Editing a helical minibinder against NusG

The starting design was a 75-residue minibinder that laid two helices, joined by a short loop, against the bacterial transcription termination/antitermination protein NusG. All structures and binding effects described here were predicted by computer, not measured in a laboratory.

Target sequence: MEYRWYAIQTTAGHENKVRSLIERKIQSDPRPPEERPIRQVMVPTETVTEIKNGKKVTVERKKYPGYVLVEMVMNQETAAIISGIQGVIKFVGQGWTPQPLRQEEVNRLLGIEVPSEEEEKEEIPLMVGQVVEITEGPFTDFSGTVQEVLPDKGKVRVSVSLFGRPTTVELDYLQLRAH

Starting binder sequence: NELLERLKKEYMRLVSIEMKMFRKYIAISDWFYENGYSLETRDQFNKDHMEESAYYDEKMKEYEEAIKELEELLQ

Predicted complex (target, then binder):
């Protein structure tokens, strides 16, 4: 019996309701906790500071809106239980059999993994308007257009298309290559 | 059946795209948080991802329905 983590896509705003319903299913199982086929459910959150009525308050936000994480053994019974929960759309990456998250993805989602540092290798001169490819970090393999060069910081502002929307991000120029 | 095979192949392509989108979404979302980007920027990014995800969800559902109908006809 192999437990793996799965990402569940839910209706936006229903993540906590889905988590509660899954938790109820887990808690109603008469088996010992280590023998239950669905073992844990999680809605990852983060803390942010907002201004409310002119005051700074700390609030908890969903880290990945529309997603719930479930640790379970994958079989026809468990898949049917999860898919039958009101507000669940599907397992992420569900083909004929839902695919579990890789361990590195689980570590990231649970806040365990720390990115490795890379050695500096070469200098690449960059100019405003130049098309560049991003070679390191989460934007790896994206292309963008240089918007501003910040030599005092060693940074470059690059316009990158994120889900169809141009977004300016500030990157280390060592992470960029001329296209 | 050749048509059924093509439908299943295209369905699996869409699934692969969805998984790649999900992986990039979580990595970039974490990066925005770690680098102090505004809530406005992060909320827009979340919304744009949801819209793109919904497009692929609809396409995958269309293929699921077409595959189911064809399998029933071949029975």
């Amino acid at each position: 019996m192999e437990y793996r983590w799965y990402a569940i896509q839910t209706t936006a705003g229903h993540e906590n309701k889905v988590r509660s319903l899954i938790e109820r299913k887990i808690q109603s199982d008469p088996r010992p906790p280590e023998e239950r086929p669905i073992r844990q459910v999680m809605v990852p959150t983060e803390t942010v500071t907002e201004i409310k009525n002119g005051k700074k308050v700390t609030v908890e936000r969903k880290k990945y809106p529309g997603y719930v994480l479930v640790e379970m053994v994958m079989n026809q019974e468990t898949a049917a239980i999860i898919s039958g929960i009101q507000g669940v759309i599907k397992f992420v990456g569900q083909g004929w059999t839902p695919q579990p998250l890789r361990q590195e993805e689980v570590n990231r989602l649970l806040g365990i993994e720390v990115p490795s540092e890379e050695e500096e290798k070469e200098e690449i001169p960059l100019m405003v308007g130049q098309v560049v490819e991003i070679t390191e970090g989460p934007f790896t393999d994206f292309s963008g257009t240089v918007q501003e060069v910040l030599p005092d910081k060693g940074k470059v502002r690059v316009s990158v298309s994120l889900f169809g929307r141009p977004t300016t991000v500030e990157l280390d120029y060592l992470q960029l290559r001329a296209h | 059946n050749e048509l059924l095979e093509r439908l299943k192949k295209e369905y699996m392509r869409l699934v692969s795209i969805e998984m790649k989108m999900f992986r990039k979404y979580i990595a970039i979302s974490d990066w925005f948080y770690e680098n102090g980007y505004s809530l406005e920027t992060r909320d827009q990014f979340n919304k744009d991802h949801m819209e793109e995800s919904a497009y692929y969800d609809e396409k995958m559902k269309e293929y699921e329905e077409a595959i189911k109908e064809l399998e029933e006809l071949l029975q």

The binder's first helix ran from the target's Trp96, past Val92 and Tyr67, to Pro138 and Phe139. Its second helix returned alongside, meeting the target's Arg61, Arg165, Phe163 and Gln9. Each candidate was made from the best design so far and compared with it.

The first candidate carried p.Asp57Asn. In the second helix, Asp57 had formed a hydrogen bond with the target's Gln9 and a salt bridge with its Lys90. The edit seemed to help predicted binding and was kept. Asn57 retained the hydrogen bond without the salt bridge, while the binder's Phe22 gained contact with target Leu101. A charge was apparently unnecessary here, though the contacts did not clearly explain the gain.

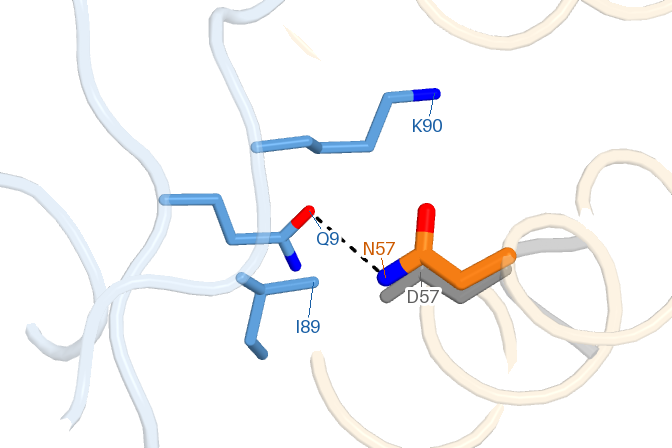
The p.Asp57Asn site near target Gln9 and Lys90, with the old side chain gray, the new one orange and target residues blue. Only one of the repeated predictions is pictured each time, with dashes for its possible hydrogen bonds; some don't hold up in repeat predictions, and the text doesn't count them.

The edit p.Met50Ser shortened a second-helix side chain that had rested on the target's Pro65. It probably made no difference to binding, according to the prediction, and was not kept. Ser50 had no stable partner, suggesting that the methionine contact had contributed little.

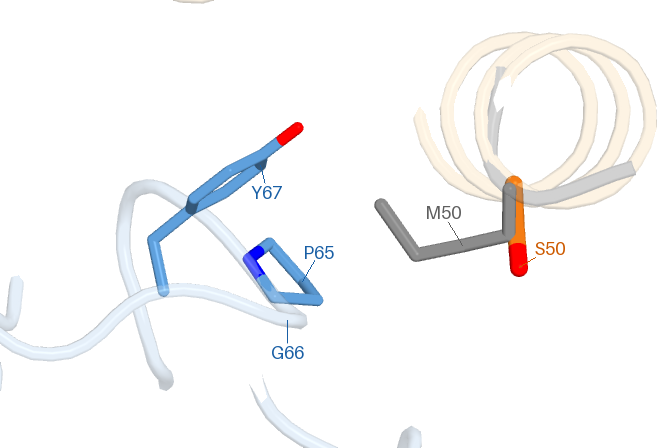
The p.Met50Ser site with target Pro65, Gly66 and Tyr67.

Next came p.Arg23Thr in the first helix, where Arg23 had paired with target Glu105 while lying near the similarly charged Arg102. Computed binding was essentially unaltered, and Arg23 stayed. Thr23 hydrogen-bonded to Glu105, so losing an attraction may have been offset by relieving a repulsion.

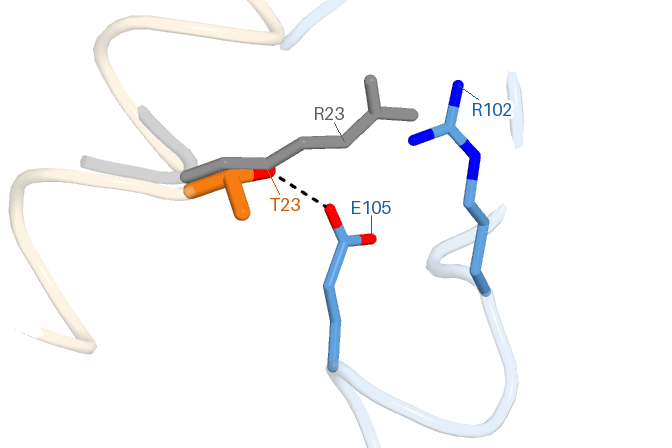
The p.Arg23Thr site with target Arg102 and Glu105.

In p.Tyr25Trp/p.Ser29Trp, both first-helix residues had touched the target's Tyr64. Tyr25 had also met its Tyr67 and Phe163 and hydrogen-bonded to its Pro65 backbone. The predicted verdict was strongly detrimental, and the pair was rejected. The binder could no longer be placed reliably on the target. Two bulky rings probably overcrowded this surface, but neither could be blamed individually.

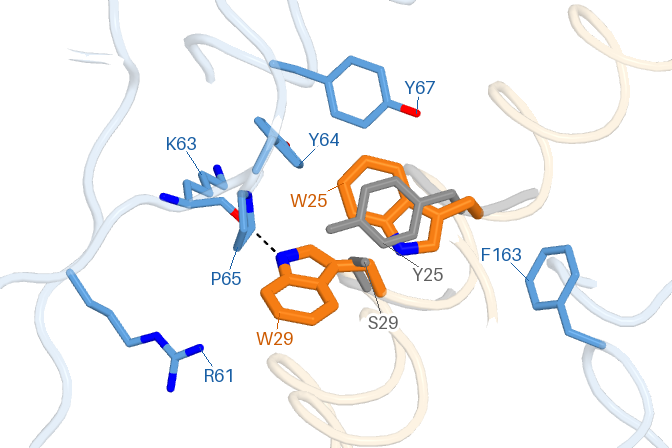
The p.Tyr25Trp/p.Ser29Trp sites with target Tyr64, Pro65, Tyr67 and Phe163.

The edit p.Phe22Leu replaced a first-helix ring nestled among the target's Ala7, Tyr67, Val92 and Leu101. It seemed to hurt modelled binding and was dropped. Leu22 reached Tyr67 and Val92 but not Ala7 or Leu101, suggesting that it underfilled this hydrophobic pocket.

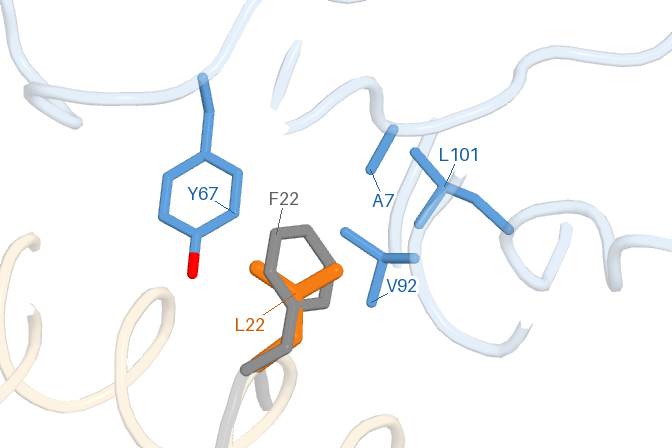
The p.Phe22Leu site with target Ala7, Tyr67, Val92 and Leu101.

With p.Arg23Glu, the charge facing target Arg102 and Glu105 was reversed. This probably left predicted binding unchanged, and Arg23 again stayed. Glu23 paired with Arg102 but lay near Glu105. Like arginine, it had an attractive and a repulsive neighbour, which could explain why neither charge nor neutral threonine stood out.

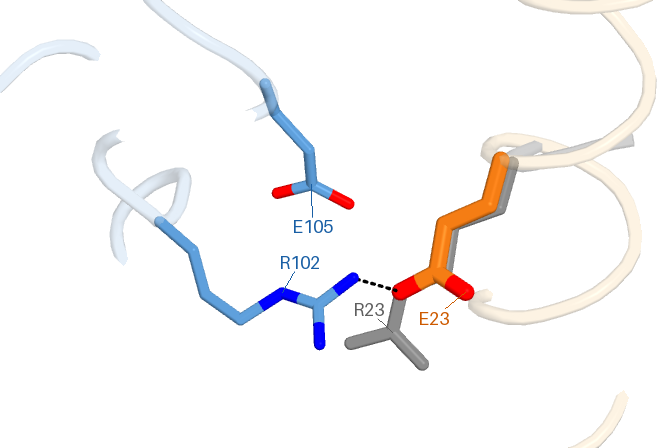
The p.Arg23Glu site with target Arg102 and Glu105.

The candidate p.Tyr33Arg altered the end of the first helix, where Tyr33 had leaned on the target's Glu46. Binding was computed to be tighter, and the edit was carried forward. Arg33 lay against target Glu46 and Lys63. Attraction to the glutamate plausibly outweighed repulsion from the lysine.

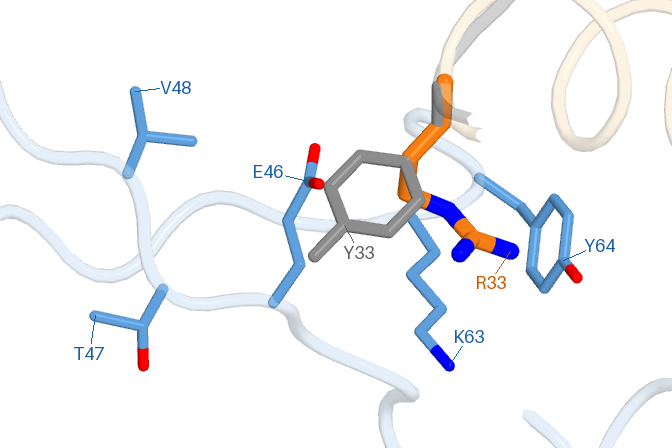
The p.Tyr33Arg site with target Glu46 and Lys63.

The pair p.Ala27Leu/p.Glu64Leu placed a leucine in each helix. Ala27 had touched target Pro138, whereas Glu64 had lacked a consistent partner. The prediction judged the pair beneficial, and both were kept. Leu27 spanned target Pro138 and Arg108, and Leu64 grazed Trp96. Added nonpolar contact may have helped, though the credit could not be divided.

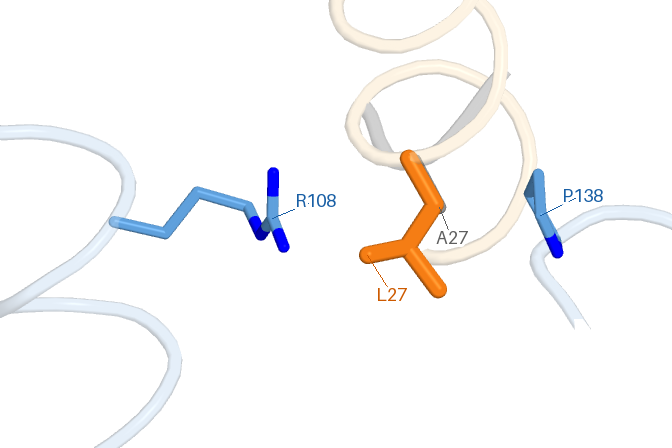
The p.Ala27Leu site with target Arg108 and Pro138.

In p.Met19Asp/p.Tyr37Met, the first-helix Met19 had covered target Val92, and the loop residue Tyr37 had hydrogen-bonded to the target's Glu170 backbone. Together the edits seemed to hurt predicted binding and were discarded. Asp19 only brushed Val92 and Gly93, and Met37 only brushed Thr167 and Thr168. Either a charge on a nonpolar surface or the lost hydrogen bond could have been responsible.

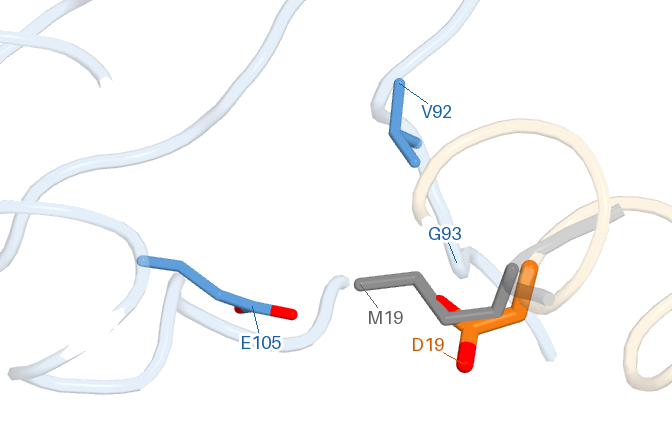
The p.Met19Asp site with target Val92, Gly93 and Glu105.

The edit p.Leu27Val trimmed the side chain lying against target Arg108 and Pro138. In the model it probably made no difference to binding, so Leu27 remained. Val27 reached both partners, suggesting that a smaller branched side chain sufficed.

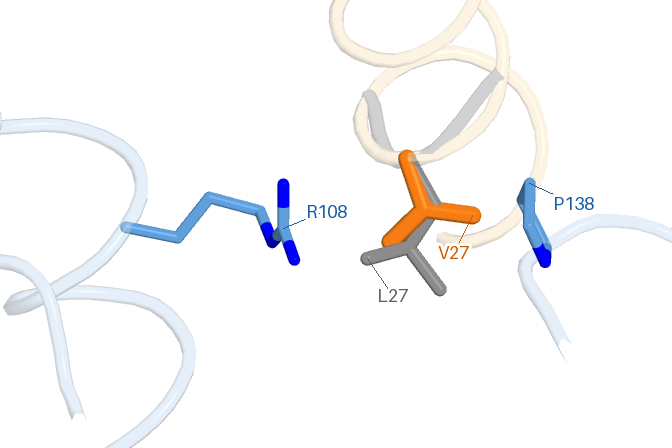
The p.Leu27Val site with target Arg108 and Pro138.

The candidate p.Leu27Ala/p.Glu52Met shortened that same leucine further and replaced a second-helix glutamate that had touched target Phe163. Computed binding was weaker, and neither edit was kept. Met52 still met Phe163, but Ala27 lost Arg108, as did the binder's Ile26. This fitted a benefit from some bulk at position 27, although Met52 might also have been costly.

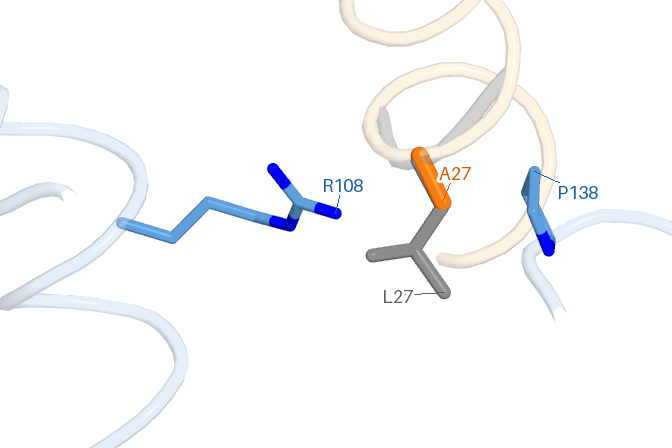
The p.Leu27Ala site with target Arg108 and Pro138.

Next, p.Arg33Glu reversed the charge of Arg33, by then modelled in a salt bridge with target Glu46 and close to Lys63. The predicted verdict was detrimental, so Arg33 stayed. Glu33 put a negative charge beside Glu46. Arginine had thus outperformed both tyrosine and glutamate, suggesting that Glu46 set the preference here.

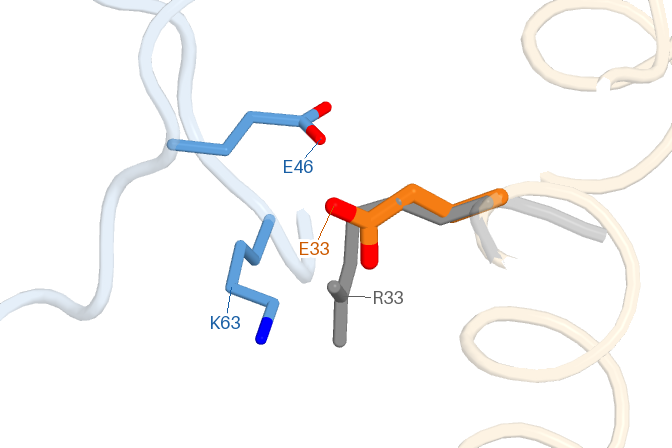
The p.Arg33Glu site with target Glu46 and Lys63.

The pair p.Glu18Gln/p.Phe22Ile changed the pocket-filling Phe22 and its first-helix neighbour Glu18, which had formed a salt bridge with target Lys90, touched Val92 and hydrogen-bonded to the Gly93 backbone. It seemed to hurt predicted binding severely and was rejected. Gln18 kept only a hydrogen bond to Lys90, while Ile22, like leucine earlier, missed Ala7 and Leu101. Both losses may have contributed.

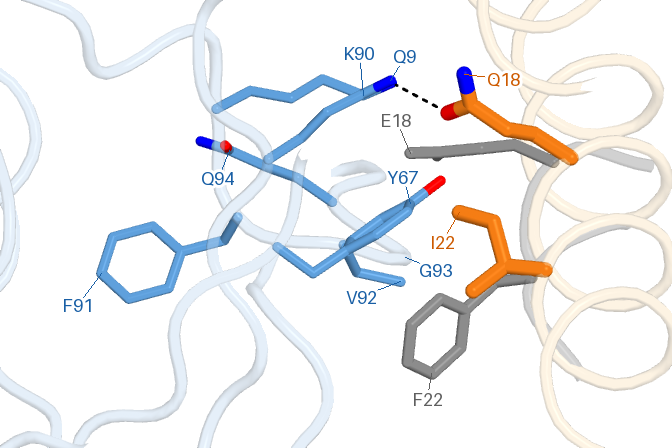
The p.Glu18Gln/p.Phe22Ile sites with target Tyr67, Lys90, Val92 and Gly93.

The single edit p.Glu18Phe put a ring in place of the acid that engaged target Lys90 and Gly93. It probably impaired binding, by the prediction, and was dropped. Phe18 lay against target Gln9, Lys90 and Val92, and the binder's Phe22 lost Leu101. Nonpolar contact apparently could not replace the salt bridge and backbone hydrogen bond.

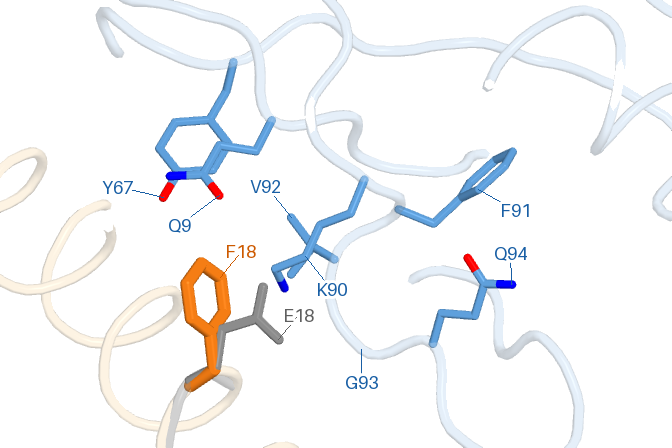
The p.Glu18Phe site with target Gln9, Lys90, Val92 and Gly93.

The candidate p.Glu18Asp/p.Phe32Leu shortened that acid and replaced a first-helix ring that had rested on target Leu162 and Val169. Computed binding was much tighter, and both edits were carried forward. Asp18 preserved the bonds to Lys90 and Gly93, and the binder's Asn57 gained a hydrogen bond to Lys90, while Leu32 had no lasting target contact. The shorter acid may have suited this polar cluster, but neither edit was tested alone, and the contacts did not explain so large a gain.

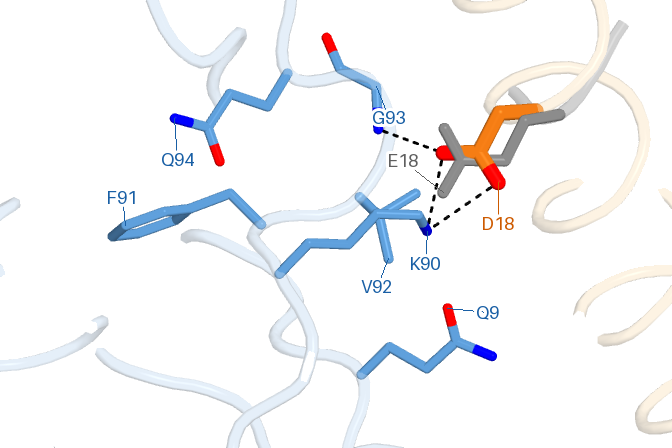
The p.Glu18Asp site with target Gln9, Lys90 and Gly93.

In p.Tyr37Ser/p.Leu39His, the loop's Tyr37 had by then been hydrogen-bonding to the target's Thr168 backbone, and Leu39 in the second helix had touched target Arg61. The predicted verdict was inconsequential, and the pair was not adopted. Ser37 lost steady contact, while His39 added a hydrogen bond to Arg61. Either both changes mattered little or they cancelled.

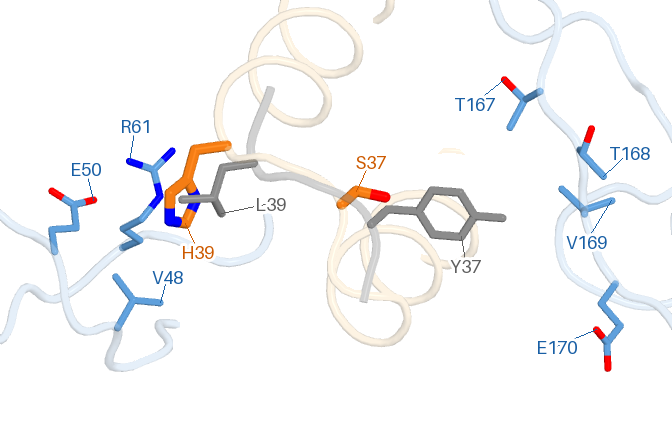
The p.Tyr37Ser/p.Leu39His sites with target Arg61, Thr168 and Glu170.

The best design overall therefore carried p.Glu18Asp/p.Ala27Leu/p.Phe32Leu/p.Tyr33Arg/p.Asp57Asn/p.Glu64Leu. It was predicted to bind far better than the starting design, with a confidently modelled interface.

Final binder sequence: NELLERLKKEYMRLVSIDMKMFRKYILISDWLRENGYSLETRDQFNKDHMEESAYYNEKMKEYLEAIKELEELLQ

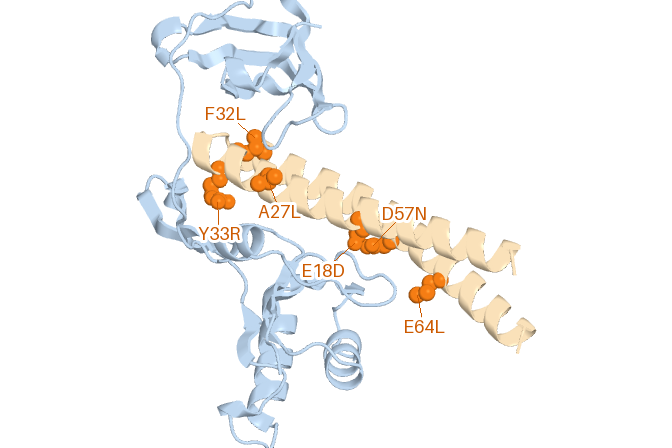
The final complex, with the target pale blue, the binder pale orange and side chains that differ from the start as orange spheres.

Against NusG, the predictions favored phenylalanine at binder position 22, filling the pocket of target Ala7, Tyr67, Val92 and Leu101. They favored an acid at 18 for target Lys90 and Gly93, neutral asparagine at 57 for Gln9, and arginine at 33 for Glu46. Leucine or valine suited position 27, against target Pro138 and Arg108. Aspartate at 18 and leucine at 27, 32 and 64 were supported only by paired edits. The binder's Tyr11, Met12 and Trp31 remained in the interface but were never tested, while positions 23 and 50 tolerated the changes tried. The predictions argued against a smaller aliphatic residue at 22, phenylalanine at 18, an acid at 33, tryptophans at both 25 and 29, and the pairings of Asp19 with Met37 and Ala27 with Met52.